Mutating an antibody Fv against ribosomal protein uL30

The target is uL30, a protein of the large ribosomal subunit. The site for the antibody spans a helix, neighboring strands and a lysine-rich loop, so it offers positive charges, nonpolar patches and exposed backbone.

Target sequence: MPKKLKIKLVKSPIGYSWDQKDTVKRLGLKKLNQVVIKDDLPQIRGMIRKVKHLVEVEEIEEGGSNA

Starting Fv: VH: QVQLVQSGAEVKKPGSSVKVSCKASGYTFTKGEISWVRQAPGQGLEYLGIIEPKYIATNYNEKFKGRVTITADKSTSTAYMELSSLRSEDTAVYYCAREEVDDDYESYAMDVWGQGTMVTVSS VL: DVVMTQSPLSLPVTLGQPASISCRSSQSLLWIEDDTELYWFQQRPGQSPRRLIYKVSNRDSGVPDRFSGSGSGTDFTLKISRVEAEDVGVYYCMQQVVEPATFGQGTKLEIK

Modelled complex:
């Protein structure tokens, strides 16, 4: 089963580069402390890597946990 | 026309649970989010949490200490809010409300509200 | 959690006169691109809340132009230029810059 990524914005993107701010927005992170779920894809992991200092990430199984 | 229709009023005993439904119509259910807000009689509005129904991503108000569970059924375009371990102070009208998300990833909170569901907790 | 404090909590107003409601947050609500998820809702007696203003200053469709929103950072204001009888109800500000979303206590507008 394909894995999902649970991503939480834990640090404000204010004060960081435009590229990092844009990446947060494209991940669907619109609020501090917000959790989103994305497919585990190379482009999603690339975005996470760019903003790794702003987020917490957990791998989960499809159909898992965040109901 | 976007519409949210909630289940009917409920009377519950302390210690039990209640599950309120919110059926959405007039838009693509997986392209919006559903938040839940309650209002005790004569009191203000209190946010419970929100669900993104495509991936079932949830965010909860920690004040409720895990008593709230929000779910969604994509096949029926219905969101649910379940509140457990009911107390008399949980007596309130419970609302669902839609969060609109546009193609530019901008969100606009609570543009459409359900009619409310009265939940009364009494012994 | 971000605390939203409204003032006044009770607002008696003479018909045709202006009204102003203040909303202050316990922390800055500035976000990316100076965007701010600050909203105003109206709840008429016996009804569900209705969104009036989204993102500080934008009126929803069907909201009369006598309603306006302004502010930034921690201080926000809802103004009604000329109060009408249909404006009776409770007004709430709300933020969703920080999860969980939080509302002000409400301001009850009445005709005196």
């Amino acid at each position: 089963m394909p894995k999902k990524l649970k991503i939480k914005l834990v640090k404000s993107p204010i004060g960081y580069s435009w590229d990092q701010k844009d990446t947060v927005k494209r991940l669907g992170l619109k609020k501090l402390n917000q959790v989103v779920i994305k497919d585990d894809l190379p482009q999603i992991r690339g975005m996470i890597r760019k903003v790794k200092h702003l987020v917490e990430v957990e791998e989960i199984e499809e159909g898992g946990s965040n109901a | 026309q976007v519409q949210l229709v909630q289940s009917g009023a409920e009377v519950k005993k302390p210690g039990s649970s209640v599950k309120v439904s919110c059926k959405a119509s007039g838009y693509t259910f997986t392209k919006g989010e559903i938040s839940w807000v309650r209002q005790a009689p004569g009191q203000g509005l209190e946010y419970l949490g929100i669900i993104e129904p495509k991936y079932i991503a949830t965010n909860y108000n920690e004040k409720f200490k895990g008593r709230v569970t929000i779910t969604a059924d994509k096949s029926t375009s219905t969101a649910y809010m379940e509140l457990s371990s009911l107390r008399s102070e949980d007596t309130a009208v419970y609302y669902c409300a839609r969060e609109e998300v546009d193609d530019d990833y901008e969100s606009y909170a609570m543009d459409v509200w359900g009619q409310g569901t009265m939940v009364t907790v009494s012994s | 959690d971000v605390v939203m404090t409204q003032s006044p909590l009770s607002l008696p107003v003479t018909l045709g006169q202006p009204a102003s409601i203040s909303c202050r947050s316990s922390q800055s609500l500035l976000w990316i691109e100076d965007d701010t998820e600050l909203y105003w809702f109206q709840q008429r007696p016996g009804q569900s809340p209705r969104r009036l203003i989204y993102k500080v200053s934008n009126r929803d469709s069907g909201v009369p132009d006598r309603f306006s929103g302004s502010g930034s950072g921690t201080d926000f204001t809802l103004k009604i230029s000329r109060v009408e009888a249909e404006d009776v109800g409770v007004y709430y500000c709300m933020q969703q810059v920080v999860e969980p979303a939080t509302f002000g206590q409400g301001t009850k507008l009445e005709i005196k």

All structures and effects on binding described here are computed, not measured. Residues are numbered sequentially along each chain, without an antibody numbering scheme, and antibody residues are marked heavy or light. Each variant is compared with the parent sequence, meaning the best design up to that point.

In the starting model, heavy CDR-H2 lies along target Val35 to Asp39, and light CDR-L3 follows the loop around target Lys31 and Leu32. Heavy CDR-H3 and light CDR-L1 reach both that loop and the helix carrying target Lys25.

The first variant combines heavy Thr58Val with light Ile32Asp, and predicted binding is stronger. Heavy Thr58 only grazes the target, whereas the valine's backbone hydrogen-bonds to target Asn66, and adjacent heavy Asn59 settles against target Gln34. Light Asp32 gives up the isoleucine's packing on target Pro13 and Lys21, and light Glu33 loses its salt bridge to target Lys25. The heavy-chain gains may outweigh these losses. Both mutations enter the parent sequence.

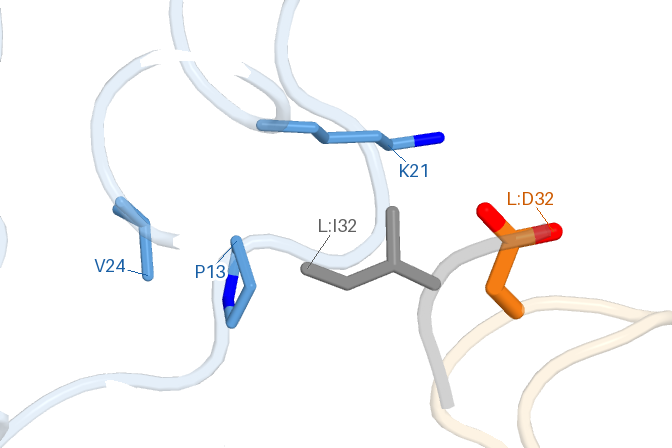
Light Ile32Asp beside target Pro13, Lys21 and Val24, with the old side chain in gray, the new one in orange and target residues in blue. Each close-up shows one of several predicted models, with close polar atoms joined by dashes; the text counts only contacts that most of the models share.

Heavy Ser107Tyr, light Val98Gln and light Glu99Met together are expected to hurt binding greatly. Heavy Tyr107 and light Gln98 keep their predecessors' contacts with target Lys30 and Leu32, respectively. Light Met99 retains the backbone hydrogen bond to target Leu32, but loses the glutamate's salt bridge to target Lys31 and its contact with target Asn33. Removing a charge partner from this basic loop is a plausible cause, and the parent sequence stands.

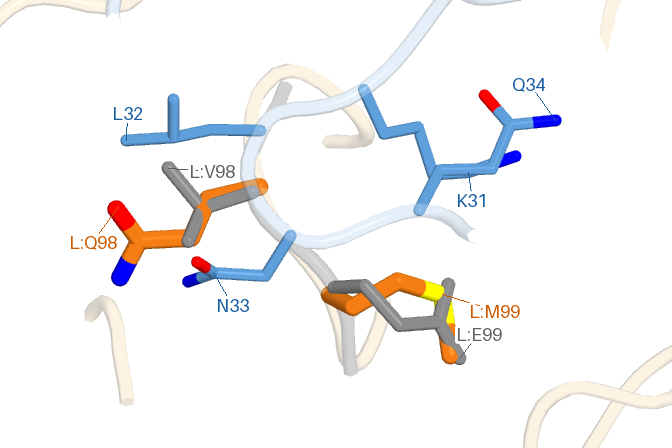
Light Glu99Met and Val98Gln with target Lys31, Leu32, Asn33 and Gln34.

Pairing light Gln96Asp with light Val98Gln gives stronger predicted binding. Light Gln96 simply rests against target Lys31, while the aspartate adds a salt bridge to it. Light Gln98 touches target Leu32 as the valine does. Elsewhere, light Glu33 pairs with target Lys21, and heavy Tyr55 lets go of target Asp39. The added charge pairing seems the likeliest benefit, and both mutations are carried forward.

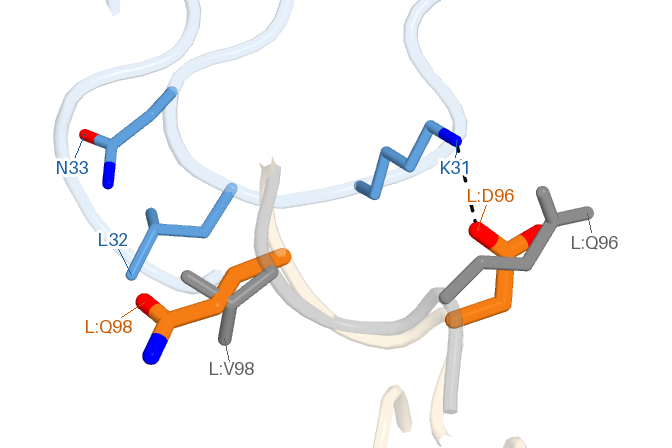
Light Val98Gln and Gln96Asp near target Lys31, Leu32 and Asn33.

With heavy Ile56Gly and Ser107Tyr, predicted binding is about the same. Heavy position 56 stays at the fringe of target Ile37 and Asn66, and either side chain at heavy 107 lies against target Lys30. Heavy Tyr55 regains its hydrogen bond to target Asp39 without evident benefit, and neither mutation is kept. Since heavy Tyr107 and light Gln98 both appear tolerable, suspicion for the earlier large loss falls on light Glu99Met.

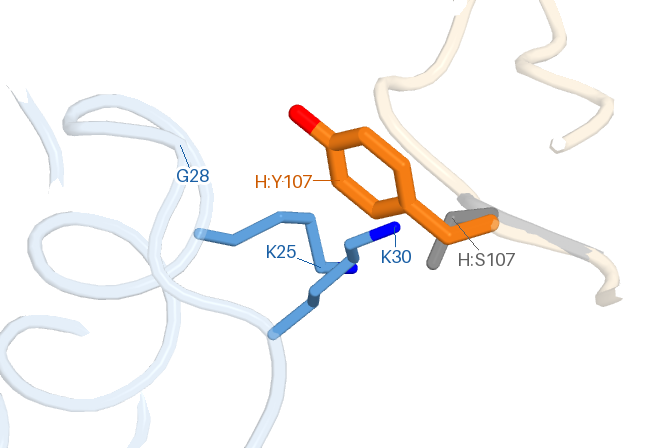
Heavy Ser107Tyr with target Lys25, Gly28 and Lys30.

Heavy Val58Thr with heavy Glu99Asp is expected to make little difference. The threonine still hydrogen-bonds to target Asn66. Aspartate, shorter than glutamate by a methylene group, loses the salt bridge to target Lys30, but heavy Ser107 gains a hydrogen bond to that lysine, perhaps compensating. The parent sequence is unchanged.

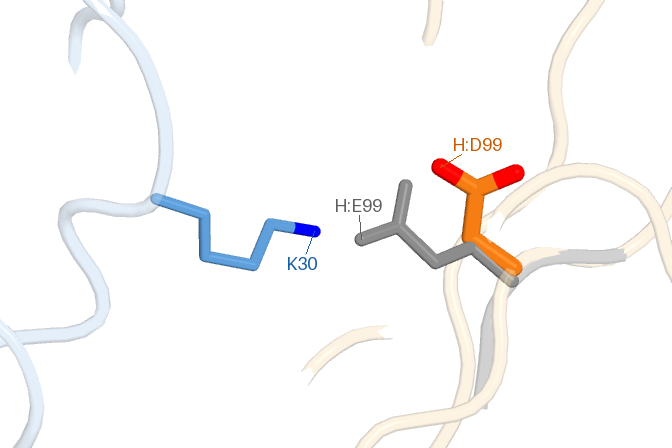
Heavy Glu99Asp and target Lys30.

A variant carrying heavy Glu33Arg and light Val97Leu has weaker predicted binding. Heavy Glu33 forms a salt bridge with target Lys30; the arginine instead hydrogen-bonds to the backbone of target Gly28. Light position 97 keeps its main-chain hydrogen bond to target Leu32. Reversing a charge beside a lysine probably explains the decline, even though light Asp96 now pairs with target Lys30. Both mutations are dropped.

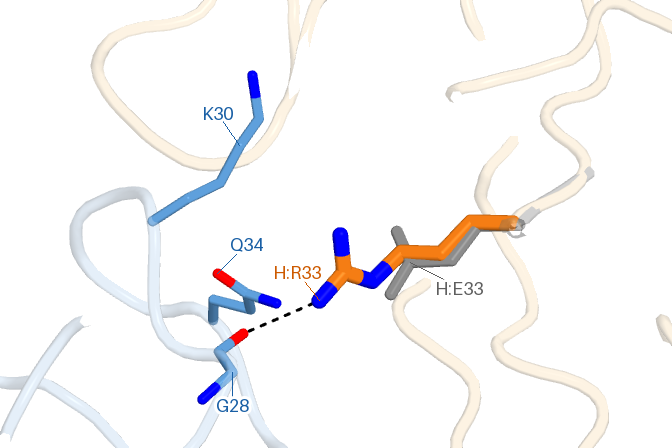
Heavy Glu33Arg near target Gly28, Lys30 and Gln34.

When heavy Asn59Thr accompanies light Trp31Asp, predicted binding is much weaker. The broad ring of light Trp31 covers target Leu9, Pro13, Lys30 and Lys31, while the small aspartate merely brushes target Ile14. Heavy Thr59 preserves the hydrogen bond to the backbone of target Val35 but loses the packing on target Gln34 and Val35. Either loss may matter, and the variant is set aside. Even on a basic surface, an acid seems a poor substitute for a well-seated aromatic ring.

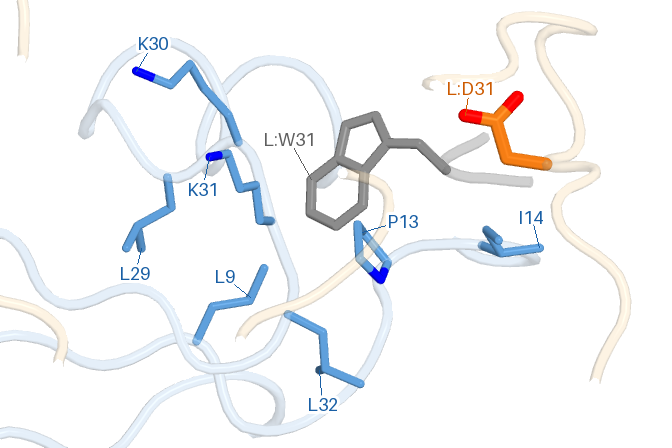
Light Trp31Asp among target residues including Leu9, Pro13, Ile14, Lys30 and Lys31.

Heavy Glu106Trp plus light Glu99Tyr is expected to hurt badly. Heavy Trp106 hardly reaches target Lys25, the glutamate's salt-bridge partner. Light Tyr99 maintains the packing on target Lys31, Asn33 and Gln34 and the backbone bond to target Leu32, but has no charge to pair with the lysine. Because so much packing survives, the lost salt bridges are the likely cause. The parent sequence keeps both glutamates.

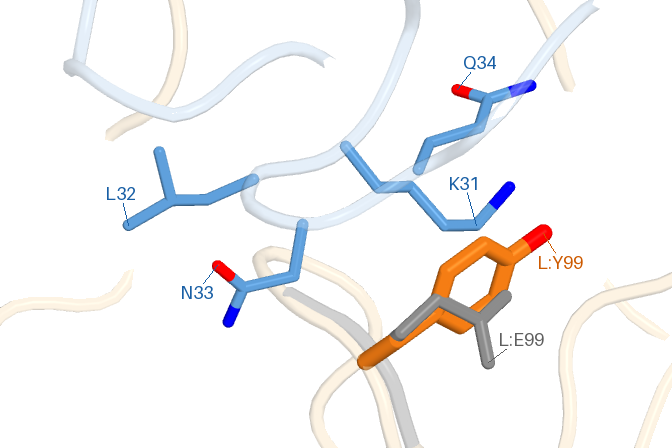
Light Glu99Tyr alongside target Lys31 through Gln34.

Predicted binding weakens with heavy Val58Ile and Tyr105Asp. Isoleucine makes the same backbone hydrogen bond to target Asn66 as valine. Heavy Tyr105, however, lies against target Lys25 and Arg26, and the aspartate finds no lasting contact. Lysine and arginine have hydrocarbon stems on which a ring can rest, and losing that fit is the more likely explanation. Neither mutation is retained.

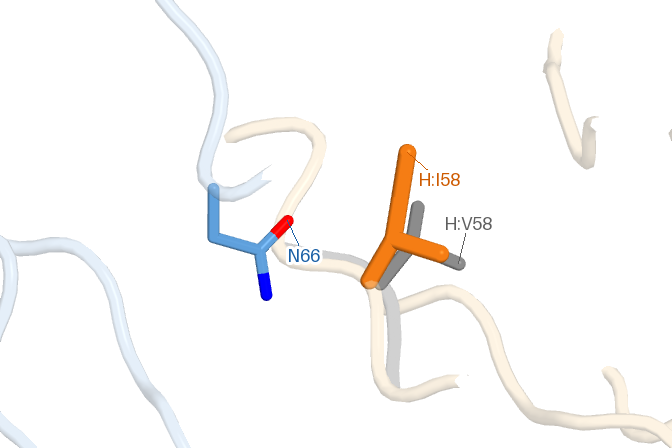
Heavy Val58Ile next to target Asn66.

The combination of heavy Asn59Pro, heavy Tyr105Phe and light Val97Asn is expected to hurt severely. In the parent sequence these positions meet target Gln34 and Val35, target Lys25 and Arg26, and the backbone of target Leu32, respectively. The variant cannot be placed reliably on the target, so its contacts offer no explanation. Proline lacks hydrogen-bond donors and restricts the backbone, but its role here is conjecture. The variant is discarded.

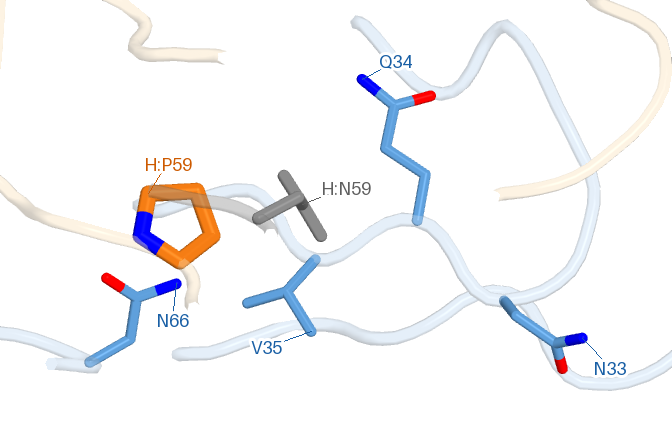
Heavy Asn59Pro, overlaid on the pose of the parent sequence, with target Asn33, Gln34, Val35 and Asn66.

Heavy Glu99Asp, light Asp32Ile and light Ala101Asp together are expected to help. Light Ala101 has no stable contact, whereas the aspartate forms a salt bridge with target Lys31. Light Asp32 only skims the surface, while the restored isoleucine fits against target Pro13, Lys21 and Lys25, and light Glu33 switches from target Lys21 to Lys25. Heavy Asp99 this time keeps the salt bridge to target Lys30, and heavy Ser107 adds a hydrogen bond there. Heavy Glu99Asp appeared earlier in a neutral variant, which points tentatively to the light-chain mutations. All three join the parent sequence.

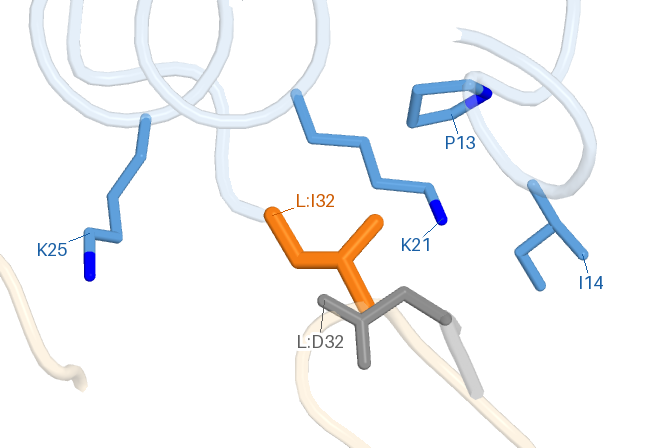
Light Asp32Ile with target Pro13, Ile14, Lys21 and Lys25.

Light Ile32Gln with light Glu99Tyr makes predicted binding far weaker. The glutamine holds on to target Lys21 but loses target Pro13 and Lys25. The tyrosine again preserves packing and the backbone bond while giving up the salt bridge to target Lys31. The repeated losses suggest that charge matters at light 99, although this position is never mutated alone. The parent sequence stays as it is.

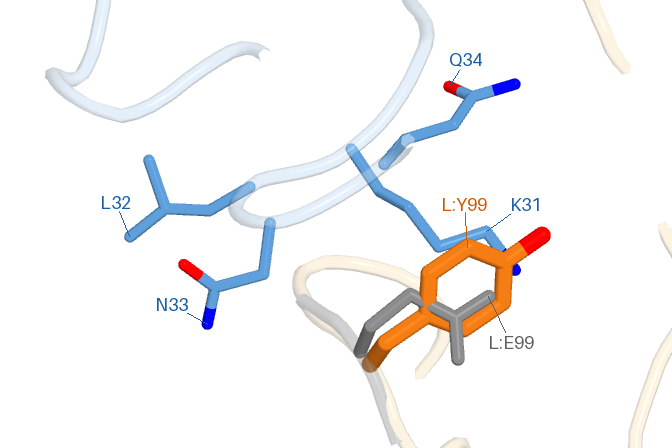
Light Glu99Tyr facing target Lys31, Leu32, Asn33 and Gln34.

For heavy Asn59Leu and Tyr105Gln, the prediction is much weaker binding. Leucine resembles asparagine in size and still contacts target Gln34 and Val35, but it has no side-chain amide, and the hydrogen bond to the target backbone disappears. Heavy Gln105 fails to replace the ring against target Lys25 and Arg26, and heavy Ala57 slips off target Val36. Losses at both strand and helix probably contribute, and neither mutation is adopted.

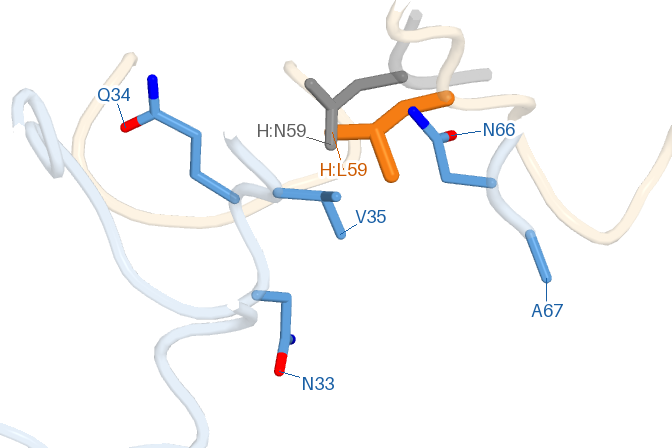
Heavy Asn59Leu near target Asn33, Gln34, Val35, Asn66 and Ala67.

Introducing heavy Tyr105Gly and light Gln98Gly is expected to hurt greatly. Without side chains, heavy 105 leaves the target helix and light 98 retains only a glancing contact with target Leu32. Light Glu99 also loses touch with target Gln34. Glycine may loosen both CDR3 loops as well as removing packing surface. This variant is not carried forward.

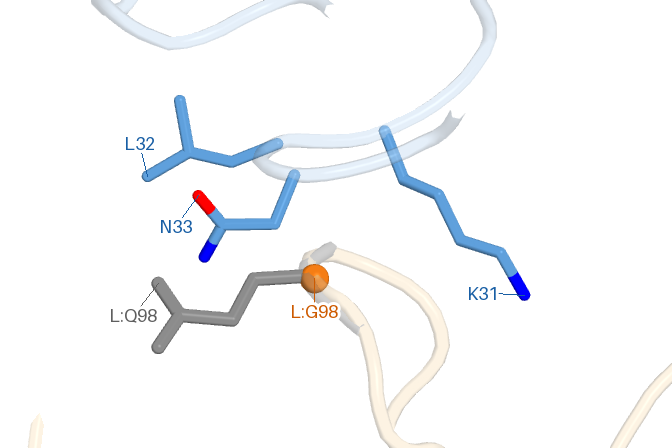
Light Gln98Gly beside target Lys31, Leu32 and Asn33.

With heavy Tyr55Leu and Ile56Trp, predicted binding is weaker. Heavy Tyr55 rests on target Ile37 and Lys38, which the leucine scarcely reaches. Heavy Trp56 remains as peripheral as the isoleucine, so its bulk apparently offers no compensation. The salt bridge from heavy Asp99 to target Lys30 is also lost, and the parent sequence is retained.

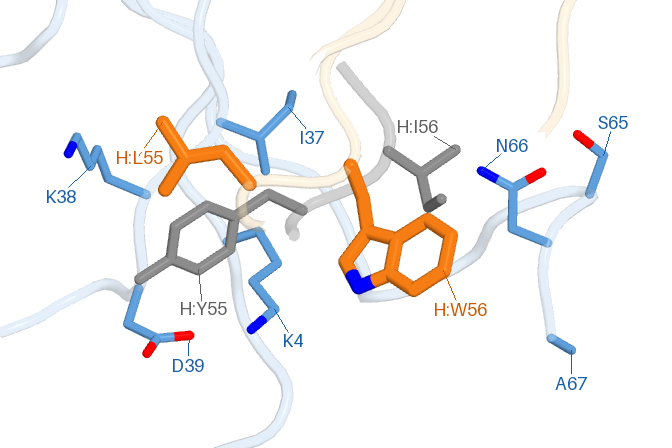
Heavy Tyr55Leu and Ile56Trp with target residues including Ile37, Lys38, Asp39 and Asn66.

The best design overall differs from the start by heavy Thr58Val and Glu99Asp and by light Gln96Asp, Val98Gln and Ala101Asp. Its predicted binding is much stronger than that of the starting Fv, and its interface is modelled with confidence.

Final Fv: VH: QVQLVQSGAEVKKPGSSVKVSCKASGYTFTKGEISWVRQAPGQGLEYLGIIEPKYIAVNYNEKFKGRVTITADKSTSTAYMELSSLRSEDTAVYYCARDEVDDDYESYAMDVWGQGTMVTVSS VL: DVVMTQSPLSLPVTLGQPASISCRSSQSLLWIEDDTELYWFQQRPGQSPRRLIYKVSNRDSGVPDRFSGSGSGTDFTLKISRVEAEDVGVYYCMQDVQEPDTFGQGTKLEIK

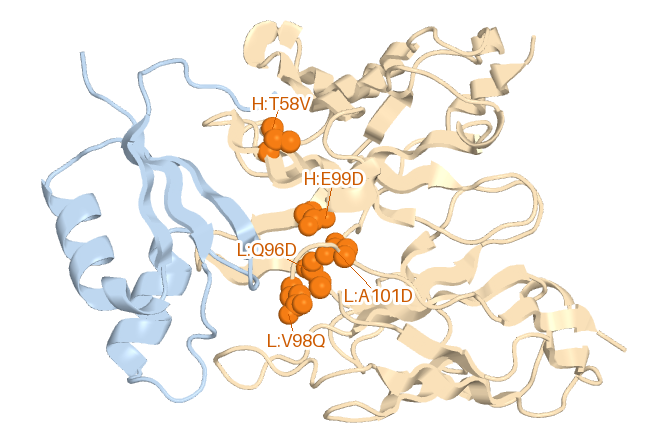
The whole final complex, with the target in pale blue, the antibody in pale orange and side chains that differ from the start as orange spheres.

Against this target, the predictions favor acidic side chains placed within reach of particular lysines. Light Asp96, Glu99 and Asp101 surround target Lys31, heavy Glu33 and Asp99 pair with target Lys30, and heavy Glu106 and light Glu33 pair with target Lys25. The predictions also favor aromatic rings at light 31, heavy 105 and heavy 55 and, less certainly, isoleucine at light 32. Asparagine suits heavy 59, where it both packs and hydrogen-bonds to the target strand, while the backbones of light 97 and 99 hold target Leu32.

Because the mutations come in groups, these individual preferences are inferences. The changes to avoid, as modelled, are neutralizing or reversing the paired acids, replacing the contacting rings with smaller side chains, even acidic ones, and putting glycine or proline at positions that pack closely on the target.